The target is a gene transfer agent family protein from the bacterium Devosia. The site is a largely helical surface, bordered by a strand near the N-terminus, where hydrophobic side chains lie among polar ones.

Target sequence: MHNAFFGDRERDFSLTPHLIPELEKLTGKEIAAIIEGTRRMGYAEMVHAVRLGLIGAGAHPQEAAELVQTYVEAHPLGELHLLALNILTDLWTGTSEGVTDEVAA

The binder is a 124-residue nanobody with this starting sequence: QVQLVESGGGLVQAGGSLRLSCAASGRLSRNYVVGWFRQAPGKEREFVAAILLLWDVAYYADSVKGRFTISRDNAKNTVYLQMNSLKPEDTAVYYCAAGRLSSTVTPEEDYDYWGQGTQVTVSS

This is the structural model for those sequences.
Amino acid sequence: MHNAFFGDRERDFSLTPHLIPELEKLTGKEIAAIIEGTRRMGYAEMVHAVRLGLIGAGAHPQEAAELVQTYVEAHPLGELHLLALNILTDLWTGTSEGVTDEVAA
Amino acid sequence: QVQLVESGGGLVQAGGSLRLSCAASGRLSRNYVVGWFRQAPGKEREFVAAILLLWDVAYYADSVKGRFTISRDNAKNTVYLQMNSLKPEDTAVYYCAAGRLSSTVTPEEDYDYWGQGTQVTVSS
């Protein structure tokens, strides 16, 4: 779960694994392509990842859509990009105890 | 526990180039960000650039976009800041910093480990 100031207050984001099929449906892409698209600042990938992150953390779907629409009109794409990458970081690193994503030196 | 050591600072004429290096003495987790900050005399320390280690994604301050490039080598224990088209306004002590990825990359408080700094002086 990622927490960030979003819109008018601190909000939680949780793109849980059960939302991956919905993300794939919305983008028309498999999860690997969505991840690469997000790294490359793909707009649909970023927007859907953030919106489903809000929904996964408990936001009502219509409220989540409105929050994201307002956000993208008021903020640079770089801020949306960083937020989407934070949400994907939580998904990528998982919740498995004892698993460490080690950075090779 | 990670120690960061900057190198590559020096004196250079305006329009010149320098490459700063930041060597980490331990392994940084892939969910870390490595950033460069700078502090000119009489000014607050300011963000320059950052690279997200997991995603290999870089962010830059507007004042350096197009002139500076942050990167890392294949060994992934050293981060570089290539500084081109240097201006007298770039004169500062440059600091390498590392911290966990968070909702921002520009605030100093996002960074847990700091180097001692390297002086960059750009003469006119």
């Amino acid at each position: 779960m990622h927490n960030a100031f979003f819109g008018d207050r601190e909000r939680d984001f949780s793109l849980t694994p059960h939302l991956i099929p919905e993300l794939e449906k919305l983008t028309g892409k498999e999860i690997a392509a969505i991840i690469e698209g997000t790294r490359r600042m793909g707009y649909a990938e970023m927007v859907h990842a953030v919106r489903l992150g809000l929904i996964g953390a408990g936001a009502h779907p219509q409220e989540a859509a409105e929050l994201v629409q307002t956000y993208v009109e008021a903020h640079p794409l770089g801020e949306l990009h960083l937020l989407a990458l934070n949400i994907l970081t939580d998904l990528w690193t998982g919740t498995s105890e004892g698993v460490t994503d080690e950075v090779a030196a | 526990q990670v120690q960061l050591v900057e190198s590559g600072g020096g004196l250079v004429q305006a329009g010149g180039s320098l490459r700063l290096s930041c060597a980490a003495s331990g392994r940084l987790s892939r969910n870390y960000v490595v950033g460069w900050f700078r502090q000119a005399p009489g000014k607050e320390r300011e963000f320059v650039a950052a690279i997200l280690l997991l995603w290999d994604v870089a962010y830059y301050a507007d004042s350096v976009k197009g002139r500076f490039t942050i990167s890392r080598d294949n060994a992934k224990n050293t981060v570089y800041l290539q500084m081109n088209s240097l201006k007298p306004e770039d004169t500062a002590v440059y600091y390498c910093a590392a911290g966990r990825l968070s909702s921002t990359v520009t605030p100093e408080e996002d960074y847990d480990y700091w180097g001692q700094g390297t002086q960059v002086t750009v003469s006119s």

Residues are numbered sequentially along each chain, not by an antibody scheme. Structures and outcomes alike are computed predictions rather than laboratory measurements.

At the outset, the binder's CDR2 lays W55 against target I35, R39, L85, L88, T89 and W92. CDR3 meets target A4, L82, N86 and T89, while CDR1 reaches target D101. Each variant mutates the parent sequence, meaning the best binder so far.

V57L, written here as V57->L, lengthens a CDR2 side chain that rests on target H81 and L85. Following this mutation, the binder is predicted to bind more strongly, and it becomes the parent sequence. The leucine lies against target R39 instead, and neighbouring binder D56 gains a backbone hydrogen bond to that arginine. These contacts apparently outweigh those that binder L52 and Y59 lose with target H81, L82 and L85.

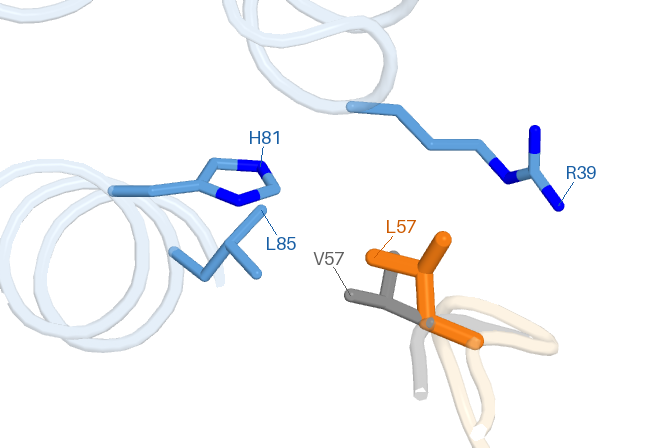
V57->L, with the old side chain in gray, the new one in orange, and target R39, H81 and L85 in blue. Here and below, any dashes link polar atoms that lie close in one sampled model; some don't hold up in repeat predictions, and the text doesn't count them.

S103->N replaces a CDR3 serine that only grazes target A4, L82 and N86. The predicted outcome, compared with the parent sequence, is a gain, and the mutation is kept. Asparagine forms a hydrogen bond with target H2, probably because its amide reaches a partner too distant for the serine hydroxyl.

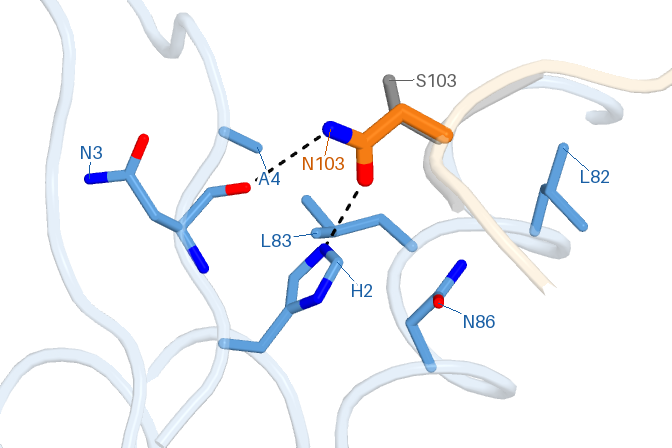
S103->N beside target H2, N3, A4, L82, L83 and N86.

L101->E introduces a charge where a CDR3 leucine leans on target N86. The mutation is roughly binding-neutral in the prediction and is not adopted. Glutamate lies against target T89 and hydrogen-bonds to it, plausibly making up for the lost leucine contact.

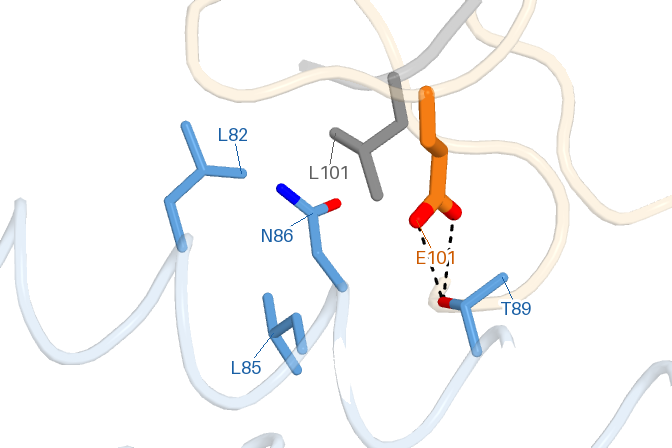
L101->E with target L82, L85, N86 and T89.

L101->I exchanges that same leucine, still against target N86, for its isomer. The prediction marks it as strongly affinity-reducing, so leucine stays. Isoleucine also touches target N86, so the contacts do not explain the loss. Branching at the beta carbon, next to the backbone, may strain the loop.

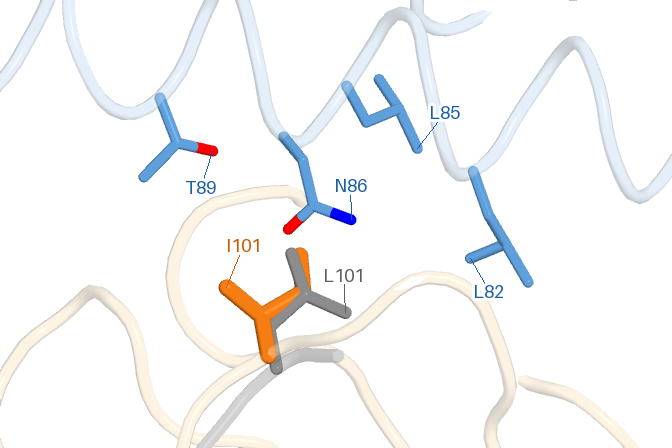
L101->I with target L82, L85, N86 and T89.

S29->I and D56->Y together alter a CDR1 serine with no stable contact and the CDR2 aspartate whose backbone bonds to target R39. Judged against the parent sequence, this variant's modelled hold is looser, and it is dropped. Isoleucine finds no partner, while tyrosine merely brushes target R39. The missing hydrogen bond may matter, but the two effects cannot be separated.

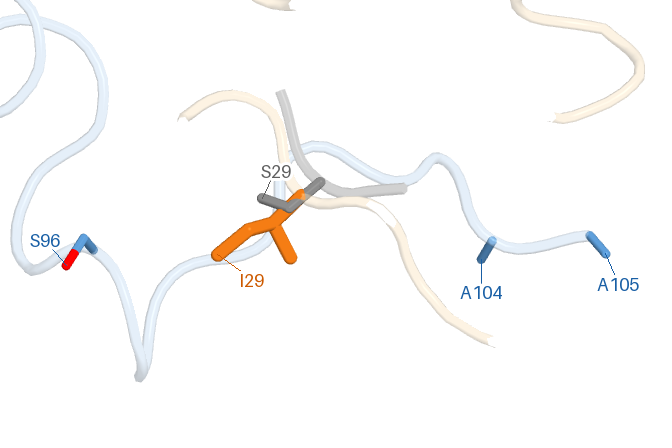
S29->I with target S96, A104 and A105.

S102->V changes a CDR3 serine whose backbone hydrogen-bonds to target N86. With this mutation, the binder is expected to bind far more weakly, and serine is retained. The backbone bond survives, leaving no evident cause among the contacts. A branched, nonpolar side chain may suit this stretch of loop poorly.

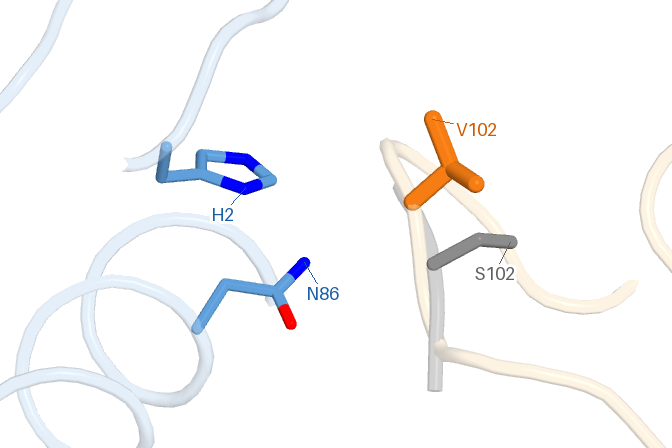
S102->V beside target H2 and N86.

D56->E and N103->L replace two hydrogen-bonding residues, whose partners are target R39 and H2 respectively. The computed outcome relative to the parent sequence is a large loss, and neither is kept. Both bonds disappear, and the binder shifts, placing the new leucine against target E79 and L83. Binder L101 and V105 also leave target N86 and L82. Leucine's side chain cannot hydrogen-bond and may seek a greasier surface, although either mutation could be responsible.

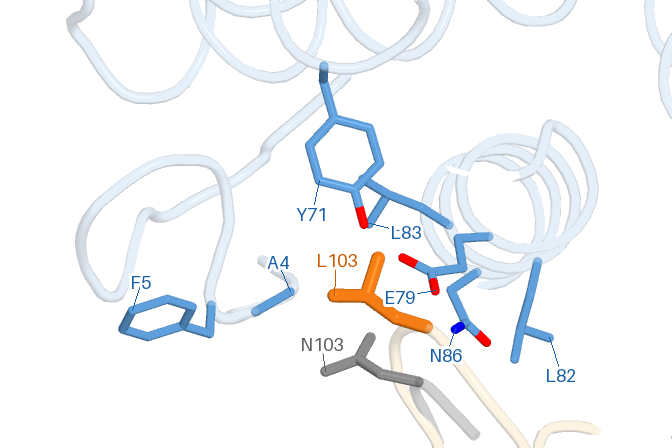
N103->L with target A4, F5, Y71, E79, L82, L83 and N86.

R30->K and L54->V alter a CDR1 arginine now salt-bridged to target D101 and a CDR2 leucine lying on target T89 and W92. The pair is a large predicted loss for binding and is discarded. Lysine contacts target T93 and A104 without the salt bridge, and the shorter valine keeps only target W92. Either sacrifice could outweigh the contact that binder Y59 regains with target L82.

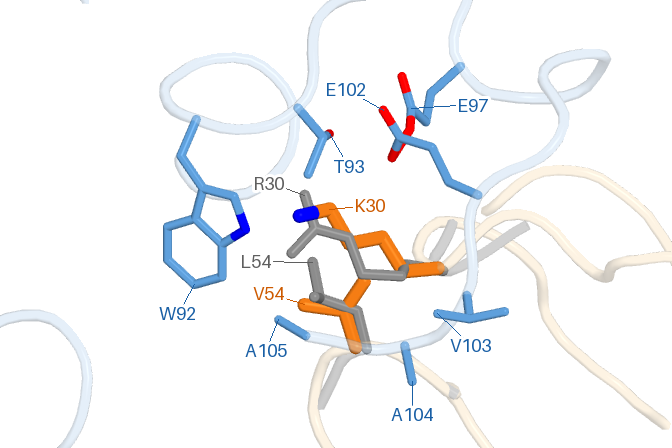
R30->K and L54->V with target W92, T93, E97, E102, V103, A104 and A105.

R27->W and D56->Y put aromatic rings in place of a CDR1 arginine that skims target A104 and the aspartate bonded to target R39. The variant is classed as strongly affinity-reducing in the computation and is set aside. Tryptophan only grazes target D101, and tyrosine keeps the backbone bond this time, so the contacts leave the drop unexplained.

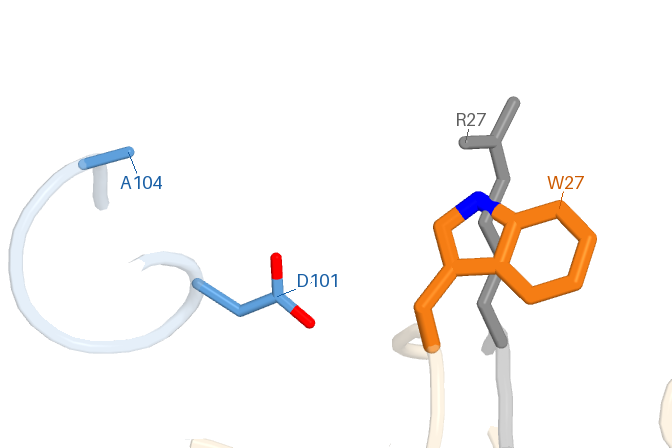
R27->W with target D101 and A104.

S29->P in CDR1 and A58->G in CDR2 change two residues without steady target partners. Measured against the parent sequence in the model, the variant's predicted hold is firmer, and both are carried forward. Proline settles against target G98, glycine makes no lasting contact, and binder L101 gains contact with target T89. Proline may stiffen CDR1 while glycine lets CDR2 adjust, but neither can be credited alone.

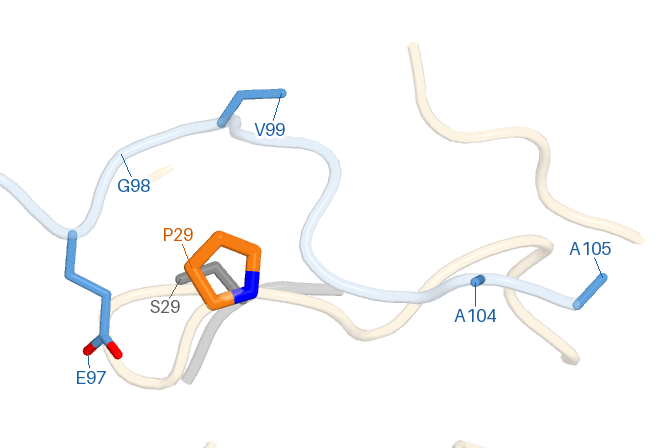
S29->P with target E97, G98, V99, A104 and A105.

Y32->I and Y113->W replace a CDR1 tyrosine that brushes target G98 and V99 and a CDR3 tyrosine resting on that same valine. After these mutations, the binder is predicted to bind more weakly, so both tyrosines stay. Neither replacement engages the target steadily. Releasing this patch probably costs more than binder L57 gains by reaching target L85.

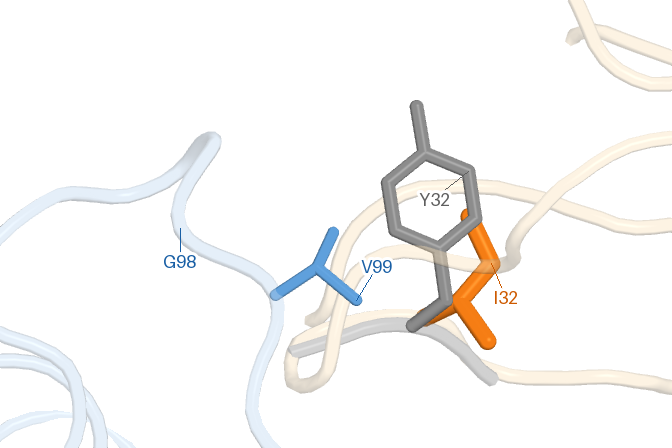
Y32->I beside target G98 and V99.

P107->T removes a CDR3 proline that has no stable contact with the target. The predicted binding outcome against the parent sequence is a gain, and the mutation is adopted. Threonine has no stable contact either, so any benefit is presumably indirect, perhaps through the shape or freedom of the loop.

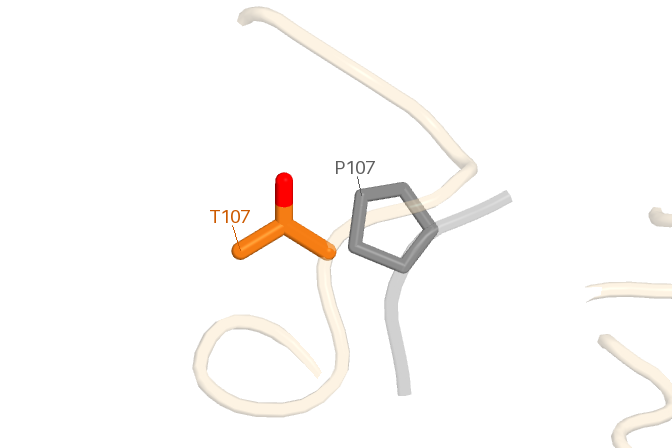
P107->T, with no target residue near enough to draw.

R30->L replaces the CDR1 arginine, which in the present parent sequence no longer has a steady partner. The mutation is computed to be about binding-neutral, and arginine remains. Leucine lightly touches target T93, the pose shifts, and binder L54 and W55 lose contact with target T93 and W92 respectively. The arginine's charge seems dispensable in this background.

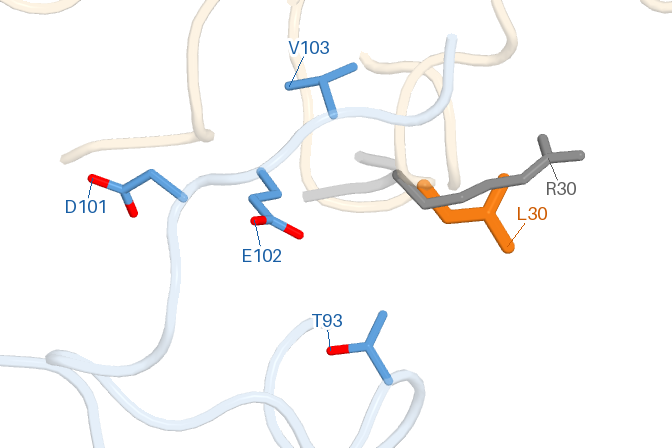
R30->L with target T93, D101, E102 and V103.

L101->V shortens the CDR3 leucine that now spans target N86 and T89. The prediction rates it as strongly affinity-reducing, and it is rejected. In a shifted pose, valine makes a backbone hydrogen bond to target N86. Binder S102 switches its bond from target N86 to H2, and binder N103 leaves target H2 and N3 for the backbone of target F5. Valine shares isoleucine's beta branch, which leucine and glutamate lack, suggesting that shape matters more here than hydrophobicity.

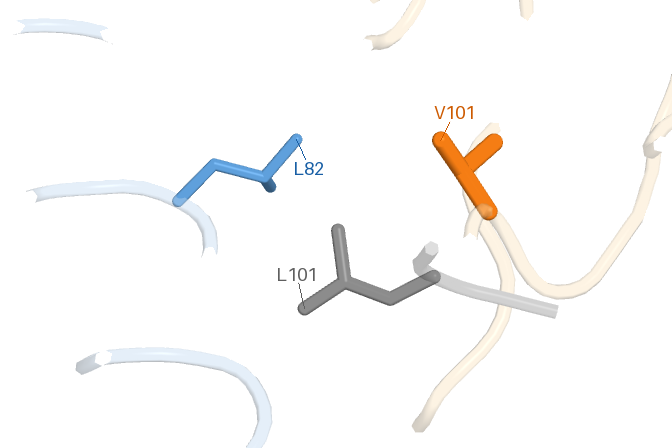
L101->V near target L82, with the old binder laid onto the new pose.

V105->T adds a hydroxyl to a CDR3 position in marginal contact with target L82. Compared with the parent sequence, the variant's modelled hold is neither clearly firmer nor looser, so valine stays. Threonine makes no steady contact, suggesting that the original touch contributes little.

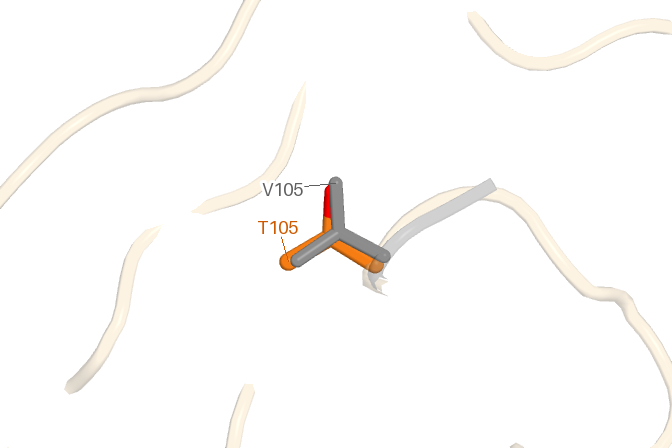
V105->T, with no target residue close enough to show.

W55->R and S102->T change both CDR2 and CDR3. The tryptophan nestles among target I35, R39, L85, L88 and W92, with hydrogen bonds to target R39 and T89, while the serine backbone bonds to target N86. Following these mutations, the binder is predicted to bind far more weakly, and neither is kept. It cannot be placed reliably on the target, so its new contacts are unknown. Arginine is probably ill suited to a hydrophobic patch beside another arginine, but threonine brings the same branching as S102->V and may share the blame.

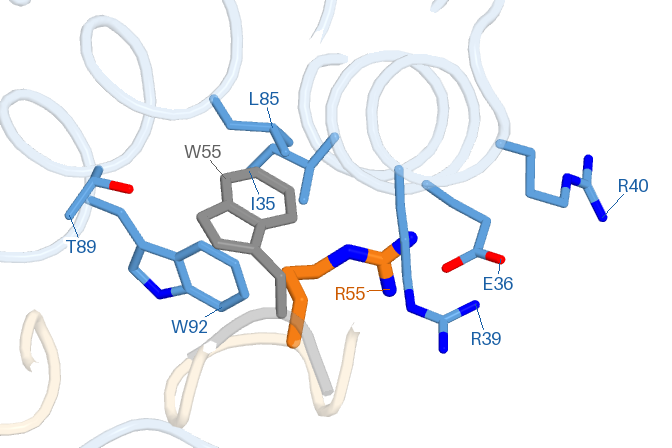
W55->R with target I35, E36, R39, R40, L85, T89 and W92, the variant laid onto the earlier design's pose.

The best design overall carries S29->P, V57->L, A58->G, S103->N and P107->T. It is predicted to bind far better than the starting nanobody, and its interface is modelled with confidence.

Final sequence: QVQLVESGGGLVQAGGSLRLSCAASGRLPRNYVVGWFRQAPGKEREFVAAILLLWDLGYYADSVKGRFTISRDNAKNTVYLQMNSLKPEDTAVYYCAAGRLSNTVTTEEDYDYWGQGTQVTVSS

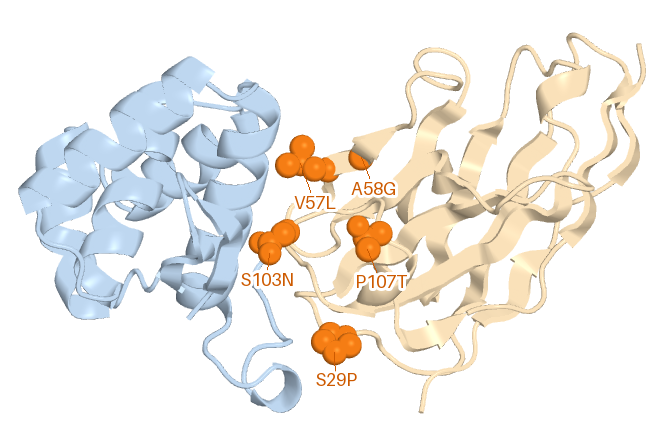
The final complex, with the target in pale blue, the binder in pale orange and the side chains that differ from the start as orange spheres.

The predictions favor a binder whose CDR2 covers the target's helical patch with large hydrophobic side chains. Binder W55 sits at the centre, with L54 against target T89, W92 and T93, while binder L57 and the backbone of D56 engage target R39. In CDR3, they favor leucine at 101 (glutamate is tolerated), serine at 102 against target N86, and asparagine at 103, which hydrogen-bonds to target H2 and the backbone of target N3. Binder R100 forms a salt bridge with target D90, though no variant tests it. At the edges, the predictions prefer threonine to proline at binder position 107, and they favor pairing binder G58 with P29, which ends up against target E97.

They most clearly disfavor beta-branched residues at binder positions 101 and 102. Variants that replace binder L54, W55 or D56, or binder Y32 and Y113 together, also fare worse, but those warnings rest on paired mutations and are less certain.